Editing an antibody Fv against a bacterial acylphosphatase

The target is a bacterial acylphosphatase: MPQLFTITGRVQGVGFRAFTKDVAEEIGIRGWVRNRADGSVEALADGDLDAFEARLRKGPPASRVEGVTRTPSDEPVGDGFAIRR

The starting Fv, with its heavy chain (HC) and light chain (LC) each numbered sequentially: VH: EVQLVESGGGLVQPGGSLRLSCAASGFTLSDAFIHWVRQAPGKGLEWVGWIFPINGVTNYADSVKGRFTISADTSKNTAYLQMNSLRAEDTAVYYCARPMYDDLDPNDFERGFDYWGQGTLVTVSS VL: DIQMTQSPSSLSASVGDRVTITCRASQDIRKVLAWYQQKPGKAPKLLIYSADTLQSGVPSRFSGSGSGTDFTLTISSLQPEDFATYYCQQSYDLPATFGQGTKVEIK

This is the structural model for those sequences.
């Protein structure tokens, strides 16, 4: 089931969206990722969500992830993984 | 037009303090990341630190950690560099700079600094 | 910290020459590499970002290449206005670090 992730901390301006897309393509996650106006990163994901969360909690080198939350989502996922607005 | 204007440079004794300002126009400071970069006379560029004004996240080079503080006042559209315990090796022109920003580019963090201020000179000397 | 090493430290070249400047990162930075031009008394000017993408308004004689640890800035036909110091910069990790610079002299 798709879930909506919210990632907080030093997560924008550090390559987090590119990192997230790379991870998603590596482990077969479908969905999307975007920056939020409050400074967080948001992702919709379907696939191995525990593996996805574990990678998001690490983040790219310049990041410092302070929190990851996820909630169930009814939003359909397409094929692949995209960066969106 | 996007502009960044530094001010507040001058002569200060070792151990002293100085506060630099980076006034932004042509964009909203809270939408951007603001970096400080310095250049000692006749030397190369050295990254000092950055701030993301939306959530106040900062990071600093080891050479200034504990002595310098970056802050922002979004109501004045201005970032600040508070410099304490100044040393002779802090003598430099100080620039503020803004990275390129594009919500639709997954690699906008890779786009470097497209806007720089003119710089302000800080001289730390007895 | 990721160390960036530029080569050469300086060079002299004639108008029309092909000039190549290299930058080596101490660890893999993918393509997170920018090139700047700086003239005396002026702030740096962004030339290339993402290792190989030309900034708007920069002449097409400038090009960049590379990925991982080895990067190159090329000026295909040096012009008098290209007399400057050039810097590479990584921003893959914090602190965002610069190379030591390469001074290009026309002669």
């Amino acid at each position: 089931m798709p879930q909506l992730f919210t990632i907080t901390g030093r997560v924008q301006g550090v390559g987090f969206r590119a990192f997230t897309k790379d991870v998603a393509e590596e482990i077969g996650i479908r969905g999307w990722v975007r920056n939020r106006a409050d400074g967080s990163v948001e992702a919709l994901a379907d696939g191995d969500l525990d593996a996805f969360e574990a990678r998001l909690r690490k983040g790219p080198p310049a990041s410092r992830v302070e929190g990851v939350t996820r909630t169930p989502s009814d939003e359909p996922v397409g094929d692949g993984f995209a960066i969106r607005r | 037009e996007v502009q960044l204007v530094e001010s507040g440079g001058g002569l200060v004794q070792p151990g002293g303090s100085l506060r630099l300002s980076c006034a932004a126009s042509g964009f909203t400071l809270s939408d951007a990341f603001i970096h400080w970069v310095r250049q000692a006379p006749g030397k190369g560029l050295e990254w000092v630190g950055w701030i993301f004004p939306i959530n106040g996240v900062t990071n600093y080079a080891d050479s200034v950690k504990g002595r310098f503080t970056i802050s922002a006042d979004t109501s004045k559209n201005t970032a600040y560099l508070q410099m304490n315990s100044l040393r002779a090796e802090d003598t430099a022109v100080y620039y503020c700079a803004r990275p390129m920003y594009d919500d639709l580019d997954p690699n906008d963090f890779e786009r470097g600094f497209d806007y720089w201020g003119q710089g302000t000179l800080v001289t730390v000397s007895s | 910290d990721i160390q960036m090493t530029q080569s050469p430290s300086s060079l002299s070249a004639s108008v029309g020459d092909r000039v190549t400047i290299t930058c080596r990162a101490s660890q893999d930075i993918r393509k997170v590499l920018a090139w700047y031009q700086q003239k005396p008394g002026k702030a740096p000017k962004l030339l290339i970002y993402s290792a190989d993408t030309l900034q708007s308004g920069v002449p097409s004689r400038f090009s960049g290449s590379g990925s991982g640890t080895d990067f190159t800035l090329t000026i295909s036909s040096l012009q008098p206005e290209d007399f400057a110091t050039y810097y590479c910069q990584q921003s893959y990790d914090l602190p965002a670090t610069f190379g030591q610079g390469t001074k290009v002299e026309i002669k």

All structures and binding outcomes here are computed, and none has been measured.

If the binder undergoes HC W50->R, its complex with the target is predicted to form less readily. W50 sits in CDR-H2 and packs against target R10, while the arginine variant has no reliable pose. A broad indole is a good surface for an arginine to lie on, and the edit probably trades that for two positive charges side by side. The parent stays.

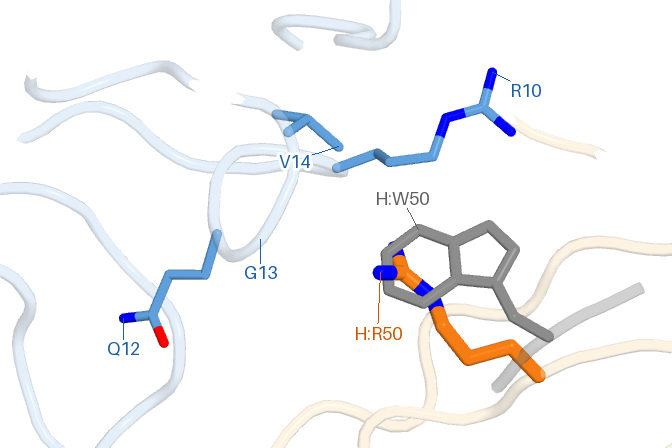
HC W50->R beside target R10, Q12, G13 and V14, with the old side chain gray, the new one orange and target residues blue. Each close-up shows one of several predicted models, with close polar atoms joined by dashes; a bond that most other predictions lack is treated as absent in the text.

Should the binder carry HC V57->E, its predicted affinity falls. This CDR-H2 valine only grazes target G9 and R10. Glutamate might look like a partner for the arginine, but the variant cannot be placed with confidence, so there is no evidence of a salt bridge. A longer, charged side chain may simply fit poorly here. Valine is kept.

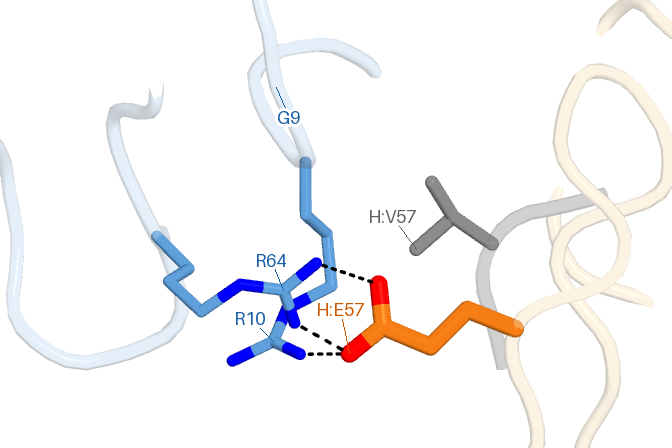
HC V57->E with target G9, R10 and R64.

LC Y92->T is likely a large setback. The tyrosine, in CDR-L3, rests on target P61, and with threonine no dependable pose emerges. Proline rings stack well on aromatic faces, which a short, branched side chain presumably cannot imitate. The edit is dropped.

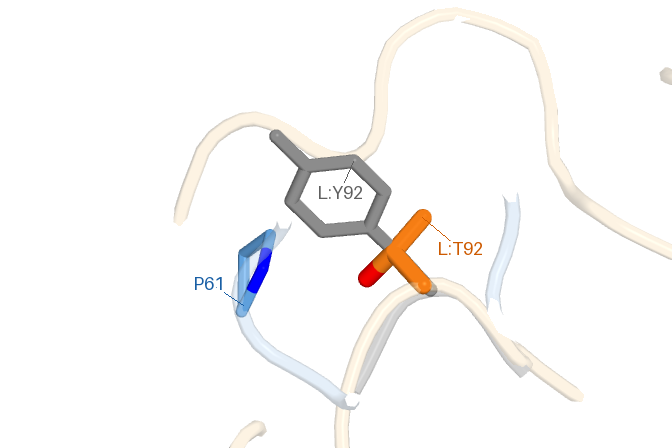
LC Y92->T, overlaid on the parent's pose, with target P61.

With HC F109->Y, the complex is expected to form about as readily as the parent's. Either ring at this CDR-H3 position packs against target V14 and G15, and the added hydroxyl finds no hydrogen bond to the target. The parent keeps its phenylalanine.

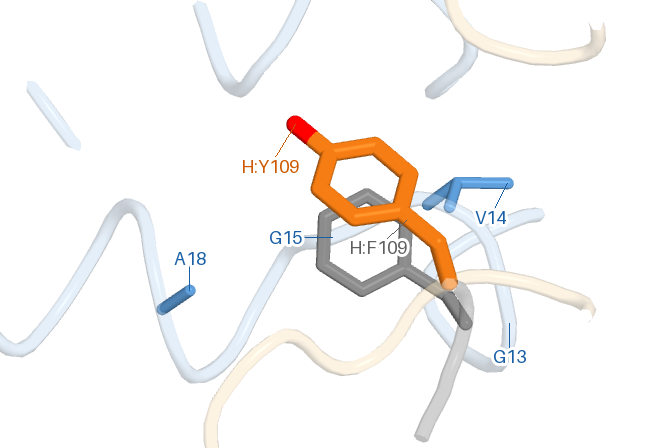
HC F109->Y near target G13, V14, G15 and A18.

Should the binder carry HC F33->Y, its computed affinity drops. F33 in CDR-H1 packs against target Q12, and the tyrosine version yields no trustworthy pose. This is the same chemical change as in the last step, but here the ring may have no room for a hydroxyl, or no partner to make up for the water it would shed. F33 stays.

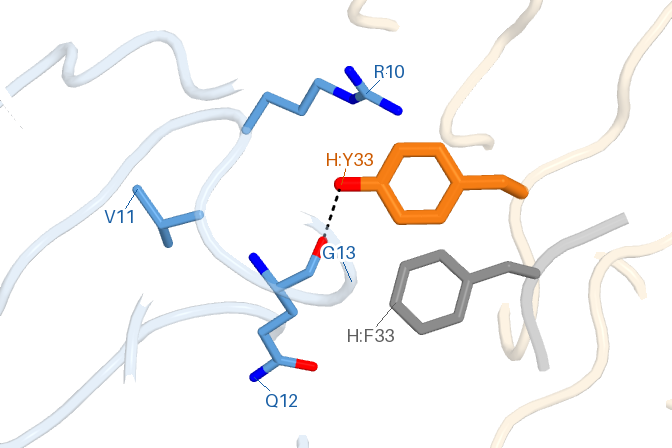
HC F33->Y with target R10, V11, Q12 and G13.

HC F52->L is likely a setback. The CDR-H2 phenylalanine lies against target G39, while the leucine variant's placement is uncertain. Glycine leaves the backbone exposed, and a flat ring probably covers it better than a branched aliphatic group, however hydrophobic. The parent is unchanged.

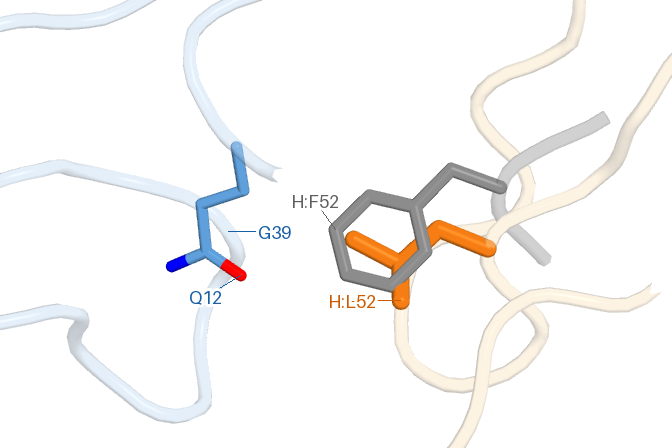
HC F52->L with target Q12 and G39.

If the binder undergoes LC L94->F, the complex is predicted to form more readily. Leucine at this CDR-L3 position touches target R10 and A62, whereas phenylalanine packs only on A62. Elsewhere, though, HC F52 picks up packing on target R10, and HC Y101 gains a hydrogen bond to the backbone of target G13. The ring may help by settling the neighboring loops against the target. This variant becomes the parent.

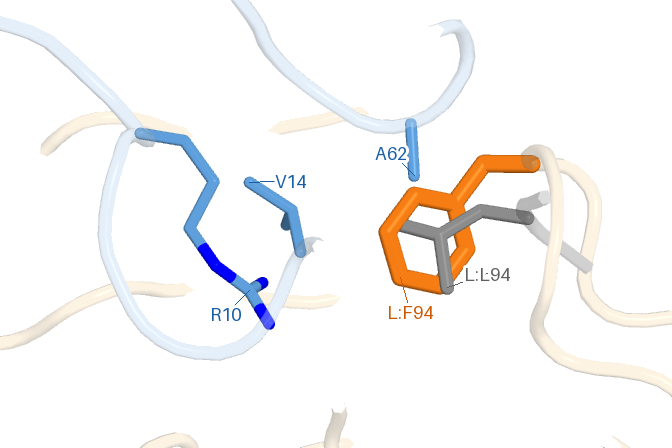
LC L94->F among target R10, V14 and A62.

Should the binder carry HC Y101->S, its predicted affinity falls sharply. In the parent, this CDR-H3 tyrosine packs on target Q12 and G13 and hydrogen bonds to the G13 backbone, R17 and N35. The serine variant has no credible pose. Serine keeps a hydroxyl, but it presumably lacks both the reach to serve those partners and the surface to cover the loop. Y101 is retained.

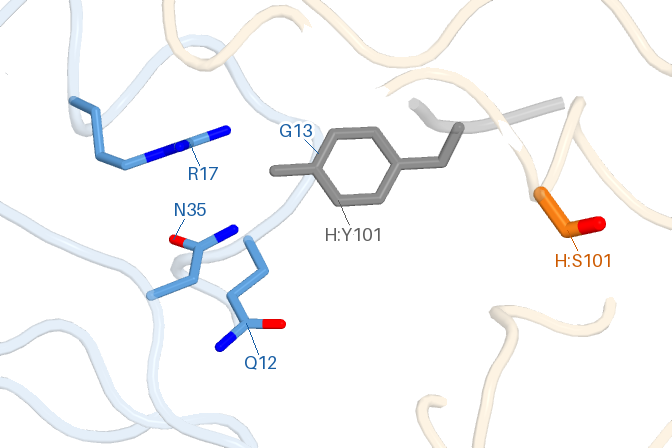
HC Y101->S, overlaid on the parent's pose, with target Q12, G13, R17 and N35.

LC Y92->H is likely a major setback. Tyrosine's contact is still with target P61, and the histidine variant cannot be positioned reliably. Histidine is aromatic, but smaller and more polar, so just having a ring does not appear to be enough against this proline. The edit is discarded.

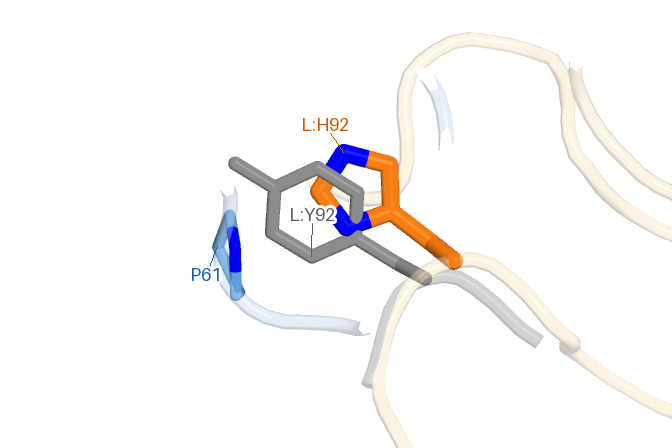
LC Y92->H next to target P61.

With LC F94->Q, the modelled complex forms less readily. Glutamine still packs on target A62 and adds a hydrogen bond to its backbone. In CDR-H3, the backbone of HC D105 gains a hydrogen bond to target R17 and HC D108 gains one to the target G13 backbone, but HC D103 loses its salt bridge with R17. The new hydrogen bonds apparently do not make up for the ring and the ion pair, so F94 stays.

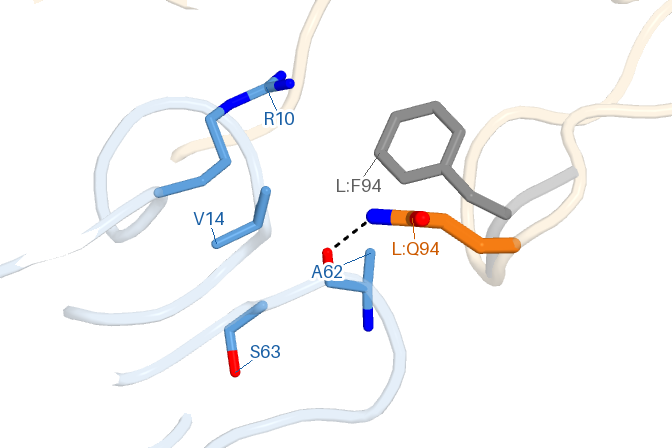
LC F94->Q with target R10, V14, A62 and S63.

Should the binder carry HC E110->W, its affinity is expected to plunge. This CDR-H3 glutamate forms a salt bridge with target R10, packs on target G13 and pairs with it backbone to backbone. With tryptophan there is no convincing pose. The edit removes a counter-charge for R10 and puts bulk where the two main chains come close, and either could be responsible. The parent stands.

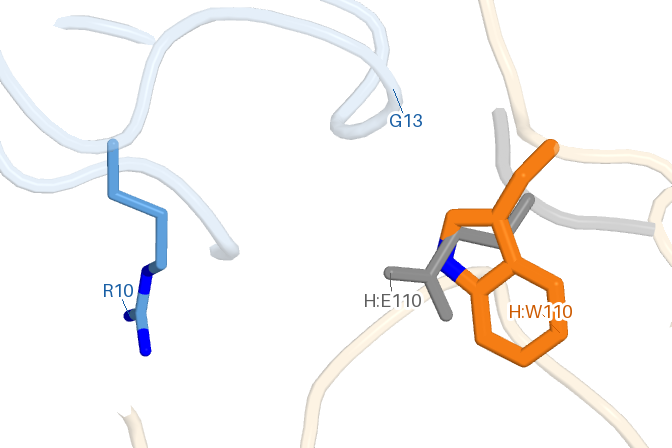
HC E110->W with target R10 and G13.

HC P106->T is likely a large step backward. The proline, also in CDR-H3, only brushes target A18 and I83, yet the threonine variant has no reliable pose. Such light contacts do not explain the result. Proline restricts the backbone, so it may be holding this long loop in the shape its neighbors need. It is kept.

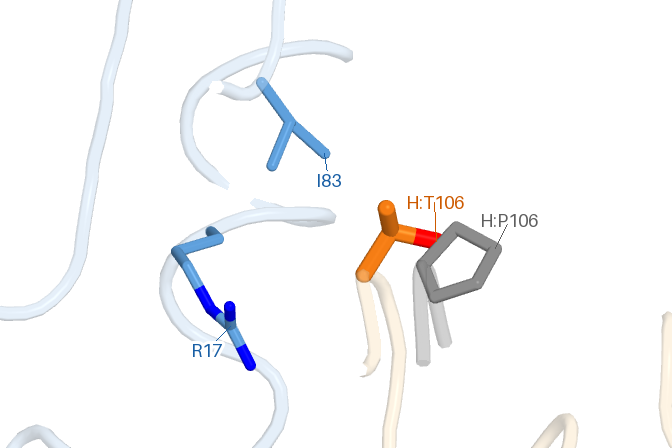
HC P106->T near target R17 and I83.

If the binder undergoes LC Y92->K, the complex is predicted to form less readily, though the loss is milder than with threonine or histidine. Lysine gives up the packing on target P61 and just skims target A62, and the salt bridge from HC D103 to target R17 disappears. All three replacements suggest that a broad aromatic face suits the proline best. Y92 remains.

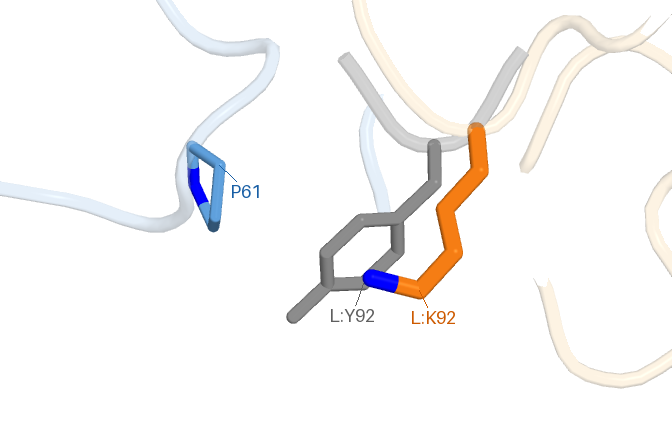
LC Y92->K beside target P61.

Should the binder carry HC F109->Y, now on the parent with LC F94, its predicted affinity rises. The ring packs on target V14 and G15 as before, and HC Y101 loses its packing on target Q12, so the contacts do not account for the gain. The same edit was neutral before LC L94->F, which suggests that its value depends on the background, although variation between predictions could contribute. Y109 is carried forward.

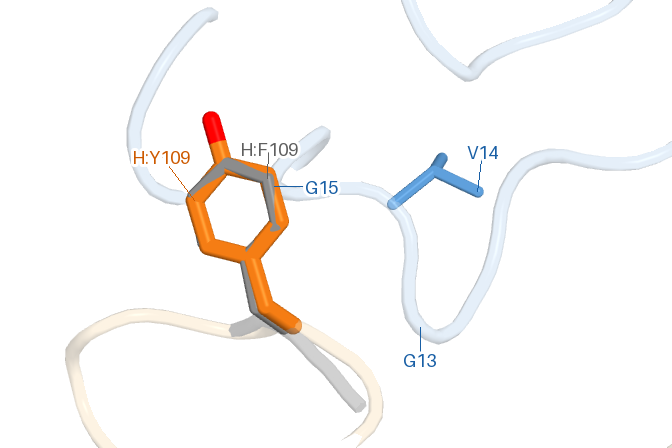
HC F109->Y with target G13, V14 and G15.

HC V57->Q is likely a severe setback. In this parent, valine packs on target G9 and E66. Glutamine keeps G9, shifts from E66 to target R10 and hydrogen bonds to the R10 backbone. Meanwhile, the backbone of HC T58 loses its hydrogen bond to target R64, and HC Y101 loses its bond to target R17. Since neutral glutamine and charged glutamate both fare poorly, length and polarity seem a better explanation than charge alone. Valine stays.

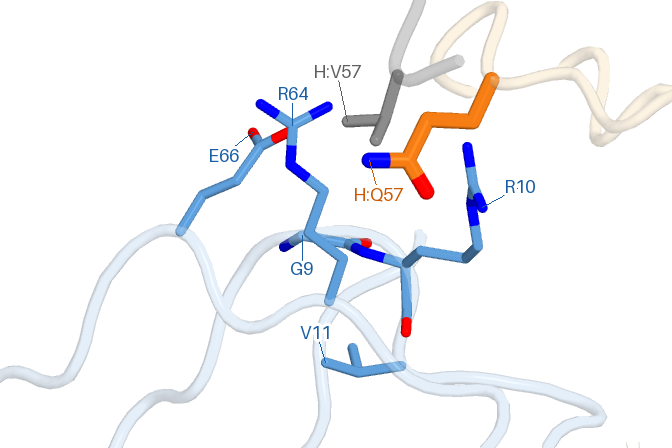
HC V57->Q among target G9, R10, V11, R64 and E66.

With LC F94->M, the complex is computed to form far less readily. Methionine still packs on target A62, but HC F33 and HC F52 both lose their packing on target R10. Leucine, glutamine and methionine all reach A62 and all trail phenylalanine, so the ring's advantage probably lies in its rigid shape and the support it gives the surrounding interface. F94 is retained.

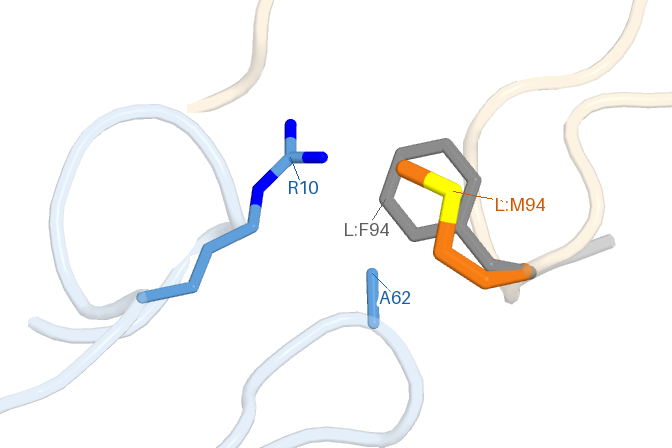
LC F94->M with target R10 and A62.

Should the binder carry LC V32->I, its predicted affinity rises. Neither residue at this CDR-L1 position makes steady contact with the target, but HC Y101 regains its packing on target Q12. The effect looks indirect, perhaps because the extra methylene improves packing within the Fv and steadies CDR-H3. The edit is kept.

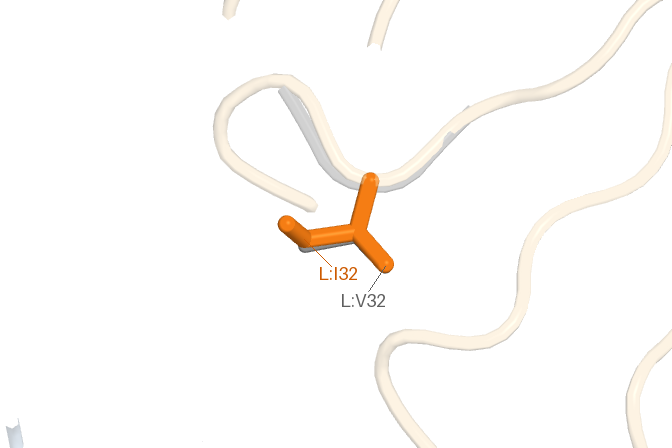
LC V32->I, with no target residue close enough to be drawn.

The best design combines LC L94->F, HC F109->Y and LC V32->I. It is predicted to bind far better than the starting Fv, although confidence in its modelled interface is only moderate.

Its sequence is: VH: EVQLVESGGGLVQPGGSLRLSCAASGFTLSDAFIHWVRQAPGKGLEWVGWIFPINGVTNYADSVKGRFTISADTSKNTAYLQMNSLRAEDTAVYYCARPMYDDLDPNDYERGFDYWGQGTLVTVSS VL: DIQMTQSPSSLSASVGDRVTITCRASQDIRKILAWYQQKPGKAPKLLIYSADTLQSGVPSRFSGSGSGTDFTLTISSLQPEDFATYYCQQSYDFPATFGQGTKVEIK

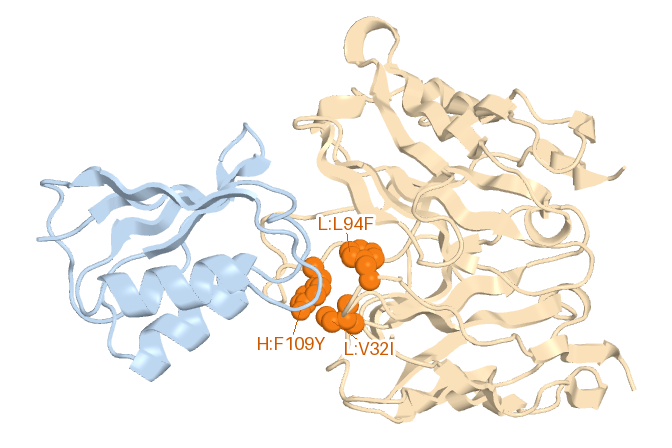
The whole final complex, with the target pale blue, the binder pale orange and the side chains that differ from the start as orange spheres.

The predictions favor a binder that wraps the target's G9 to G15 loop in aromatic rings and meets the arginines there and just beyond with acids. Target R10 is packed by HC F33, W50 and F52 and paired with HC E110. Target R17 forms salt bridges with HC D103 and D108, and D108 also hydrogen bonds to the target backbone from V14 to R17. HC Y101 ties the loop to target R17 and N35, a job that seems to need tyrosine's ring and reach. Over target V14 and G15, HC 109 accepts phenylalanine or tyrosine, with tyrosine preferred alongside LC F94, while HC 33 does better without the hydroxyl.

At the target's P61 and A62, the models favor large rings, with tyrosine at LC 92 and phenylalanine at LC 94. They prefer compact, nonpolar valine at HC 57, and two positions with little or no target contact also matter, with proline favored at HC 106 and isoleucine at LC 32. They disfavor a positive charge at HC 50 beside target R10, bulk in place of the acid at HC 110, and smaller or more flexible substitutes for the interface rings. They also argue against chasing a new hydrogen bond for its own sake, since glutamine makes one at both HC 57 and LC 94, and each time contacts are lost elsewhere and predicted binding weakens.